User: The target is an SMI1/KNR4 family protein from Bacillota.

Target sequence: MTIVELEKELNKIGVPKELYSLMIGGFPNEKLCIVKEESWQVYYSERGHKSGLNVFDTEADACEFFLRKMKRYSTI

Starting nanobody: QLQLVESGGGLVQAGGSMRLSCAASGTVRLLFVGWHRQAPGKQRELVAKIFGGYTYYDDSVKGRFTISRDNTKNTVYLQMNSLKVEDTAVYYCAAQLSIRYYDDYWGQGTQVTVSS

This is the structural model for those sequences.
């Protein structure tokens, strides 16, 4: 799964966009974030802080992890 | 530490109604609350969820069950109407404070028994 495929799937199942941030990084408030730095990182950002940092070697592993965490917020 | 306490379970005749409550300790805001049930010998299943302005129901309960939230009491309800014998299970609430915490907090469960 690529970032493009992840975005399509999140839209398809209706996960609210206010809950996540793809490939932007930084410190958005109350969002699950995925970025590529030295490695693929998934973290939660709130009130200027990152928490729950998970690091992945591959895009596929990061995207699958991200989707697993966000599926519960499907509106469809 | 968040604690969840379910109440309202018991014995009810088929076709009857029952309201379950899930009270959260303290003043913490809950992002997500789900009601799950587990019948004997079955896997635990999600029957209803609420987060933000969104609610969802499993097909087996759609139109009969209603999930709702009272933020002033920090309590989530499951109104169960037109109960069937197959609704017999232990009902659990599970809650999440924020996406930050991947694991849910779980209540101890409340037994619901629907007799024919």

Reply: All structures and binding effects here are computed, and would need experiments to confirm them.

User: With each chain numbered sequentially, how does the nanobody's F32A variant bind compared with the starting sequence?

Reply: It is predicted to bind more weakly. Phe32 in CDR1 rests against the target's helical Arg72 and Tyr73. Alanine gives no reliable pose, probably because a methyl group cannot cover that surface.

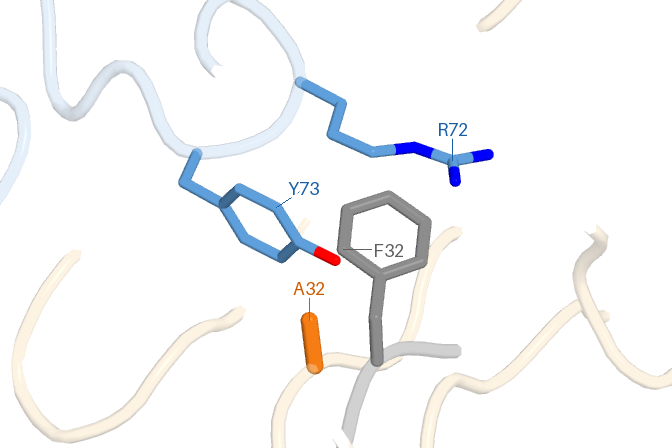
F32A beside target Arg72 and Tyr73, with the old side chain gray, the new one orange and target residues blue. Each close-up shows one of several predicted models, with close polar atoms joined by dashes; only those that persist from model to model count as bonds in the text.

User: Does Y102E weaken the interaction?

Reply: No, the predicted interaction is essentially unaffected. Tyr102 in CDR3 leans on target Lys69, while glutamate only grazes it despite their opposite charges. The parent sequence stays.

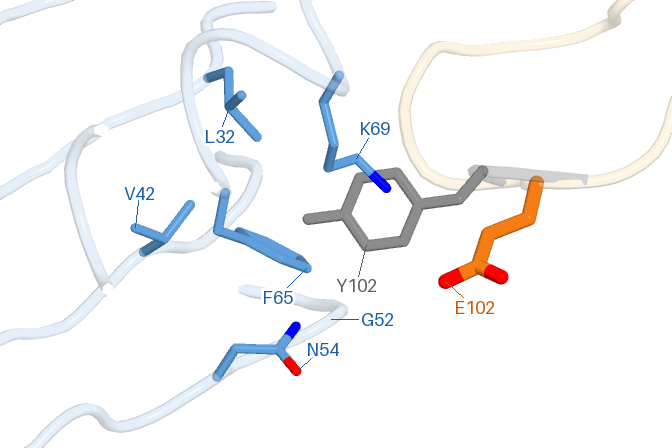
Y102E with target Leu32, Phe65 and Lys69.

User: Is the variant with K49R and R100Y worse at binding?

Reply: Yes, it is predicted to be worse, with no dependable pose. Lys49 in CDR2 hydrogen-bonds to the target backbone at Arg72 and Ser74, while Arg100 in CDR3 touches target Tyr44 and forms a salt bridge with Glu46. Disturbing either could be responsible.

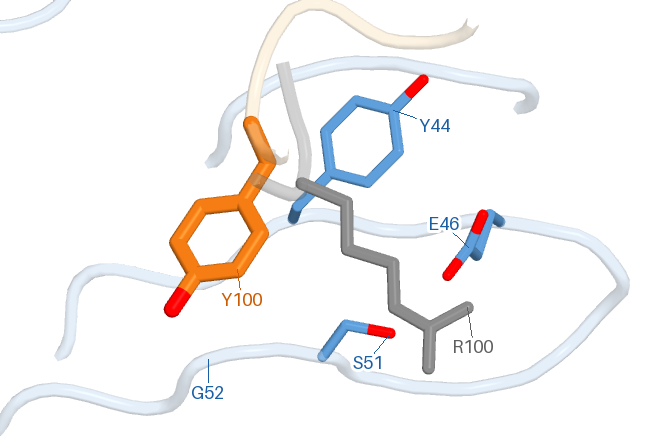
R100Y with target Tyr44, Glu46 and Ser51.

User: How does F32P compare with the parent sequence?

Reply: Its modelled binding is weaker. Like alanine, proline removes the ring lying against target Arg72 and Tyr73 and leaves the pose uncertain, suggesting that this position needs a large side chain.

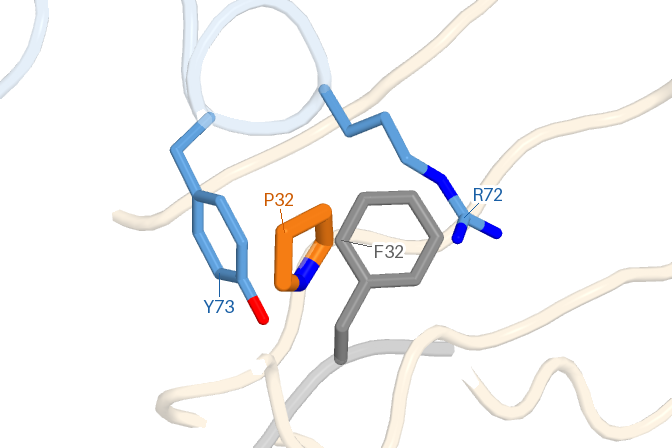
F32P with target Arg72 and Tyr73.

User: Do F51T and Y102W together weaken the interaction?

Reply: Yes, they are expected to weaken it. Phe51 in CDR2 covers target Pro16, Leu19 and Tyr73, a hydrophobic patch that small, polar threonine may suit poorly. But tryptophan also replaces the tyrosine beside target Lys69, and no trustworthy pose emerges, so the cause is unresolved.

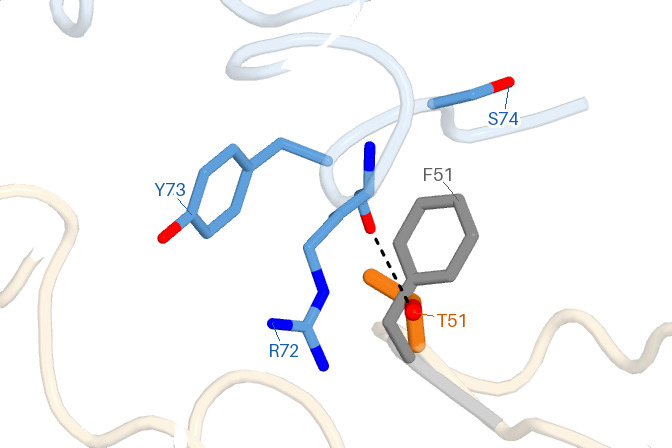
F51T near target Arg72, Tyr73 and Ser74, with the old binder laid onto the new pose.

User: Is R29H worse at binding than the parent sequence?

Reply: No, they are predicted to be comparable. Neither side chain keeps a lasting contact with the target from this CDR1 position, and Arg29 stays.

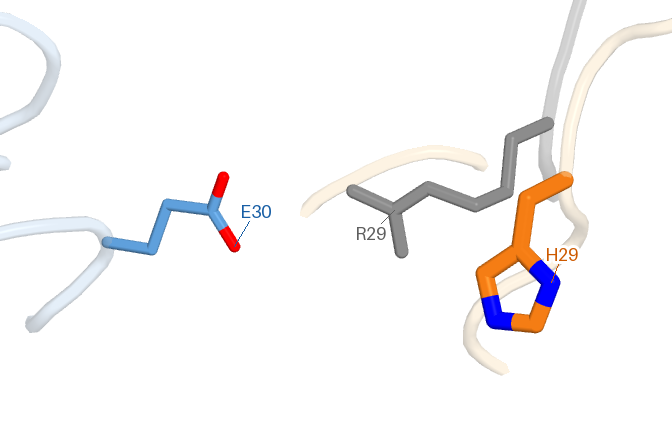
R29H with target Glu30.

User: Describe how the I99L variant binds.

Reply: It is predicted to bind more tightly and becomes the parent sequence. In CDR3, leucine keeps isoleucine's contacts with target Leu19, Tyr44 and Tyr73 but loses Leu32. Binder Gln96 gains a hydrogen bond to target Arg72, and binder Tyr102 gains one to the backbone of target Gly52, so the different branching may let the loop settle better.

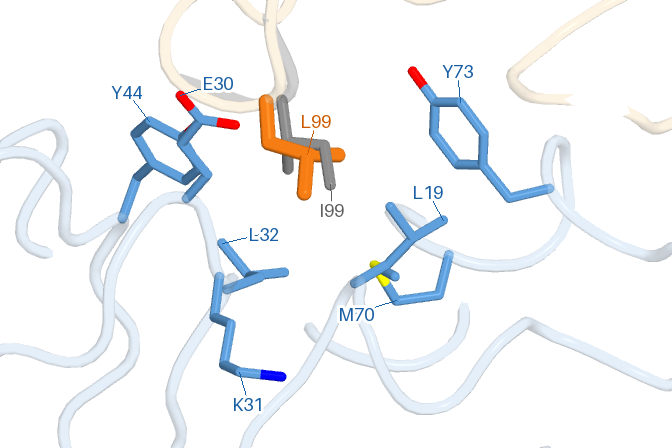
I99L among target Leu19, Leu32, Tyr44 and Tyr73.

User: Does combining L99F with D104L weaken the interaction?

Reply: No, the computed interaction tightens, and both mutations carry forward. Phe99 keeps leucine's partners and adds target Glu30, Lys31, Leu32 and Met70. Leu104 in CDR3 lies against target Arg72, where aspartate made a salt bridge. The pose shifts, loosening binder Leu31 from target Tyr73 and parting binder Arg100 from target Glu46 and Ser51. Added nonpolar contact may outweigh these losses, though neither mutation can be credited alone.

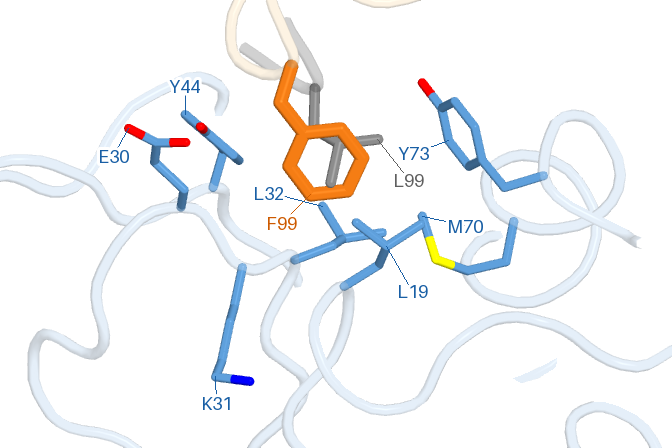
L99F among target Leu19, Glu30, Lys31, Leu32, Tyr44, Met70 and Tyr73.

User: Is the L31F variant worse at binding?

Reply: No, it is predicted to be far better and becomes the parent sequence. Leu31 in CDR1 only brushes target Tyr73, whereas phenylalanine sits against it, as binder Gln96 now does too. The larger ring plausibly fills a gap beside that tyrosine.

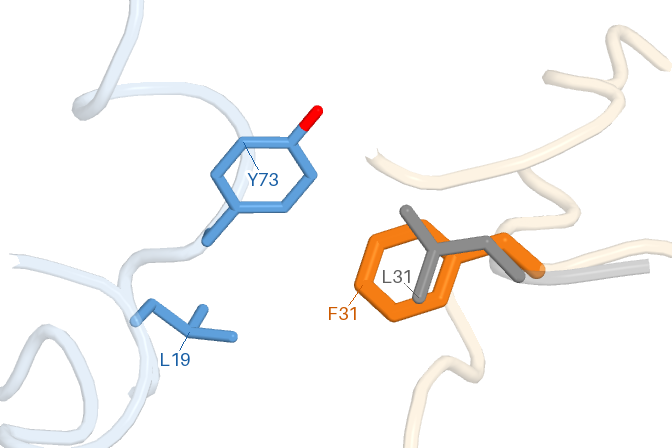
L31F with target Leu19 and Tyr73.

User: How does a variant with Y102E and L104D compare?

Reply: It is expected to bind more weakly. By now, binder Tyr102 lies along target Lys69 and Arg72, hydrogen-bonds to the Arg68 backbone, and bonds to Arg72 through its own backbone. Leu104 also rests on Arg72. The variant trades all this for salt bridges, Glu102 to Lys69 and Asp104 to Arg72, which may not repay the lost packing and the cost of stripping water from charges.

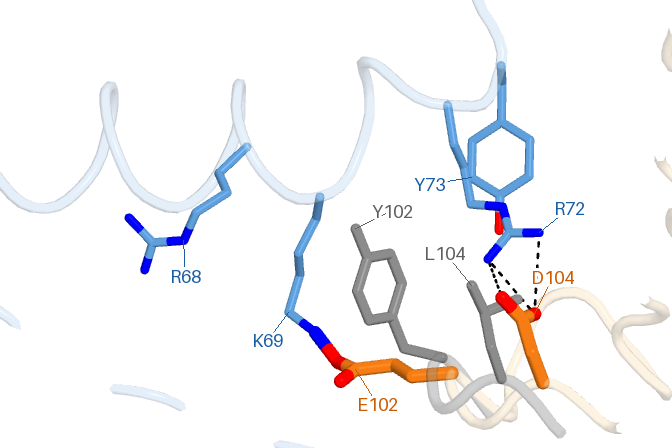
Y102E and L104D with target Arg68, Lys69 and Arg72.

User: Do Q96W and Y102W weaken the interaction?

Reply: Yes, the predicted weakening is large, and no reliable pose remains. Gln96 in CDR3 hydrogen-bonds to target Arg72 and Tyr73, and binder Tyr102 holds the same helix. Bulky tryptophans may crowd this network, though their separate effects are unknown.

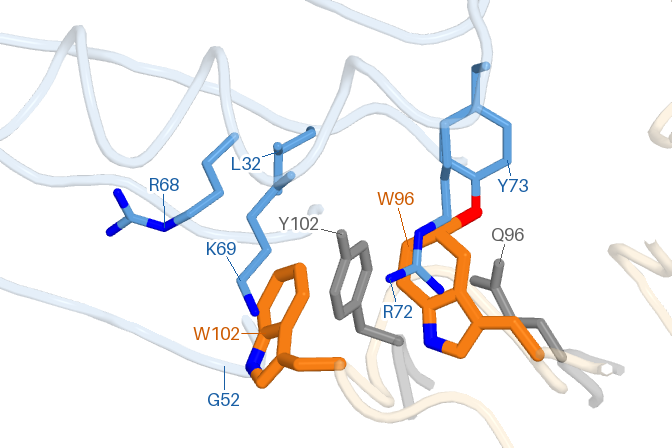
Q96W and Y102W with target Arg68, Lys69, Arg72 and Tyr73.

User: Is F51L worse at binding than the parent sequence?

Reply: Yes, it is modelled as worse. Leucine still touches target Pro16 and Tyr73, and binder Phe31 gains target Leu19. However, binder Tyr54 loses its hydrogen bond to target Glu18, and binder Tyr56 leaves target Thr75. The Phe51 ring may help position the rest of CDR2.

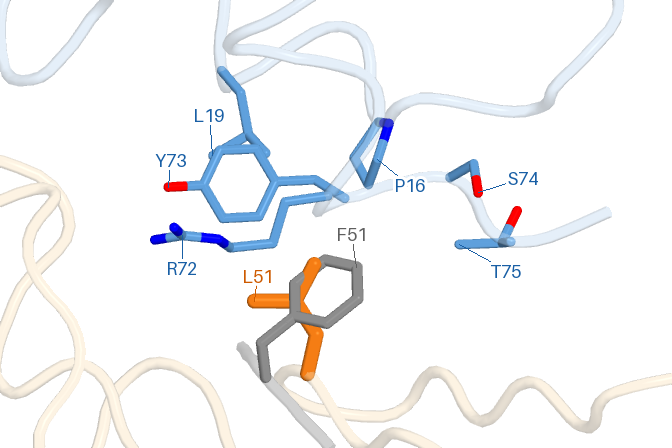
F51L with target Pro16, Leu19, Tyr73 and Thr75.

User: Describe binding with Q96E and F99Y together.

Reply: It is predicted to be far weaker. Glu96 forms a salt bridge with target Arg72 and keeps the hydrogen bond to Tyr73, but Tyr99 holds none of phenylalanine's contacts. Binder Tyr102 also lets go of Arg72, although Phe51 gains target Leu19. Burying a hydroxyl at position 99 may be costly, but this round does not isolate that effect.

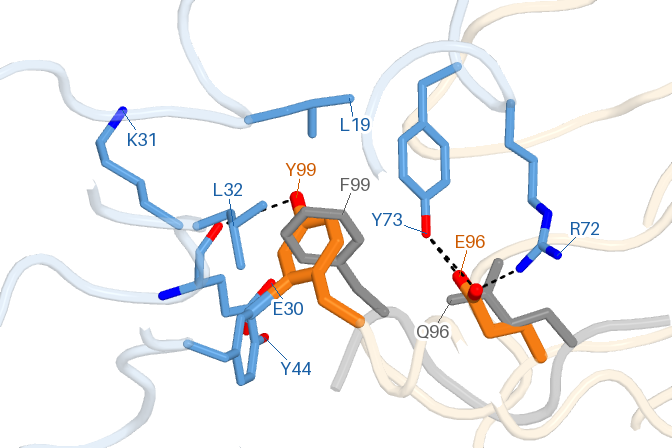
Q96E and F99Y with target Leu19, Tyr44, Arg72 and Tyr73.

User: Does F99L weaken the interaction?

Reply: No, predicted binding is essentially unchanged, and Phe99 stays. Leucine retains target Leu19, Lys31, Tyr44 and Tyr73 but loses Glu30 and Met70, while binder Phe31 picks up Leu19. In this parent sequence, a ring at position 99 seems dispensable.

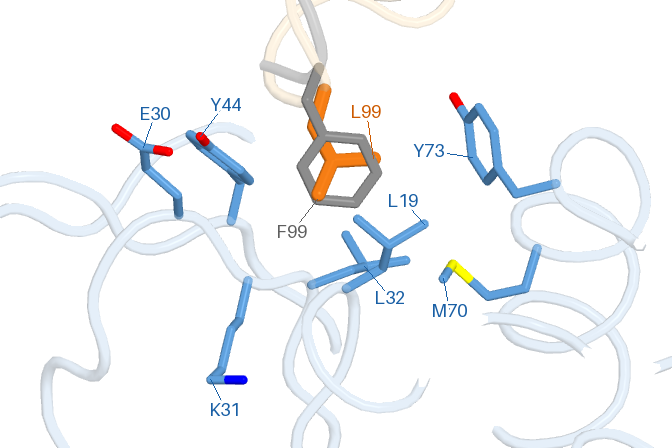
F99L among target Leu19, Lys31, Tyr44, Met70 and Tyr73.

User: Is the variant with F31I and Y54R worse at binding?

Reply: Yes, far worse in the predictions. Ile31 scarcely reaches target Tyr73. Arg54 keeps target Pro16 and swaps tyrosine's hydrogen bond to Glu18 for a salt bridge, but loses Thr75. Binder Lys49 loses a hydrogen bond to target Ser74, and binder Tyr56 leaves target Thr75 and Ile76, although Tyr102 gains target Leu32. Both mutations could contribute.

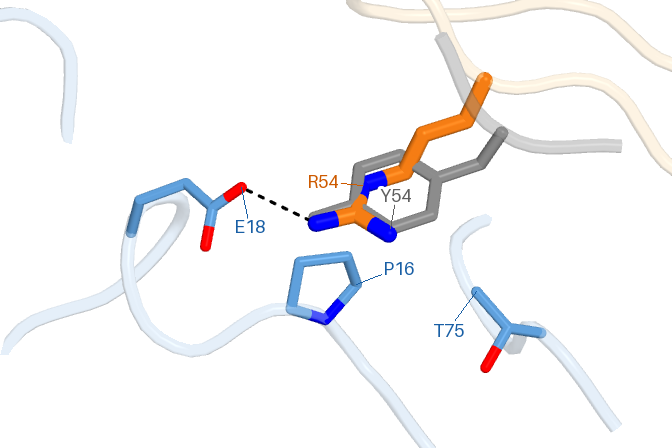
Y54R with target Pro16, Glu18 and Thr75.

User: How does F51Q with F99Q compare with the parent sequence?

Reply: It is expected to bind far more weakly, with no credible pose. Phe51 covers target Pro16 and Tyr73, and Phe99 nestles among target residues including Leu19, Tyr44 and Met70. Polar amides are probably poor substitutes on these largely hydrophobic surfaces.

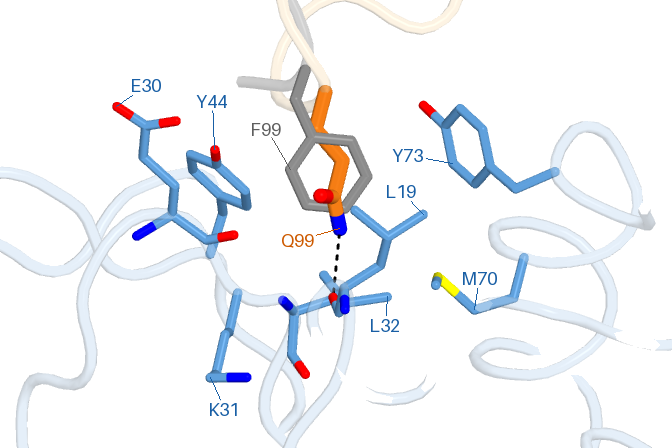
F99Q among target Leu19, Tyr44, Met70 and Tyr73.

User: Which design is best overall?

Reply: The one carrying L31F, I99F and D104L, which is predicted to bind far better than the start, with a confidently modelled interface.

Its sequence: QLQLVESGGGLVQAGGSMRLSCAASGTVRLFFVGWHRQAPGKQRELVAKIFGGYTYYDDSVKGRFTISRDNTKNTVYLQMNSLKVEDTAVYYCAAQLSFRYYDLYWGQGTQVTVSS

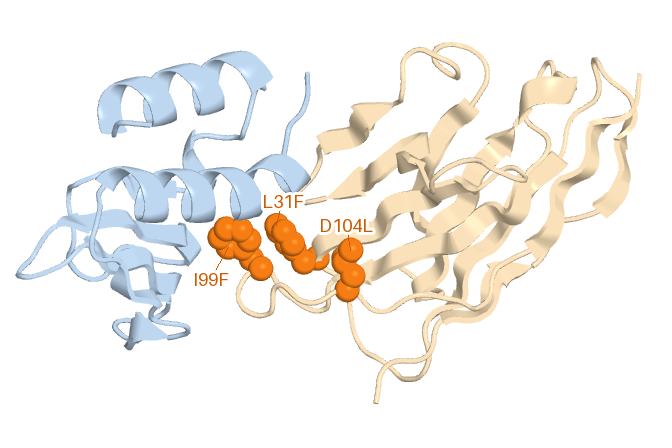
The final complex, with the target pale blue, the binder pale orange and side chains that differ from the start as orange spheres.

User: What does this target want from a binder?

Reply: The predictions favor surrounding target Tyr73 with hydrophobic side chains: phenylalanine at binder positions 31, 32 and 51, and phenylalanine or leucine at 99. Around target Arg72, they favor hydrogen bonds from Lys49 and Gln96, with packing from Tyr102 and Leu104. The binder's Tyr54 and Tyr56 extend the aromatic cover to target Pro16, Thr75 and Ile76.

They disfavor removing the rings at 32 and 51. From paired mutations only, they also argue against polar side chains at 99, tryptophan at 96 and 102, and trading packing for salt bridges.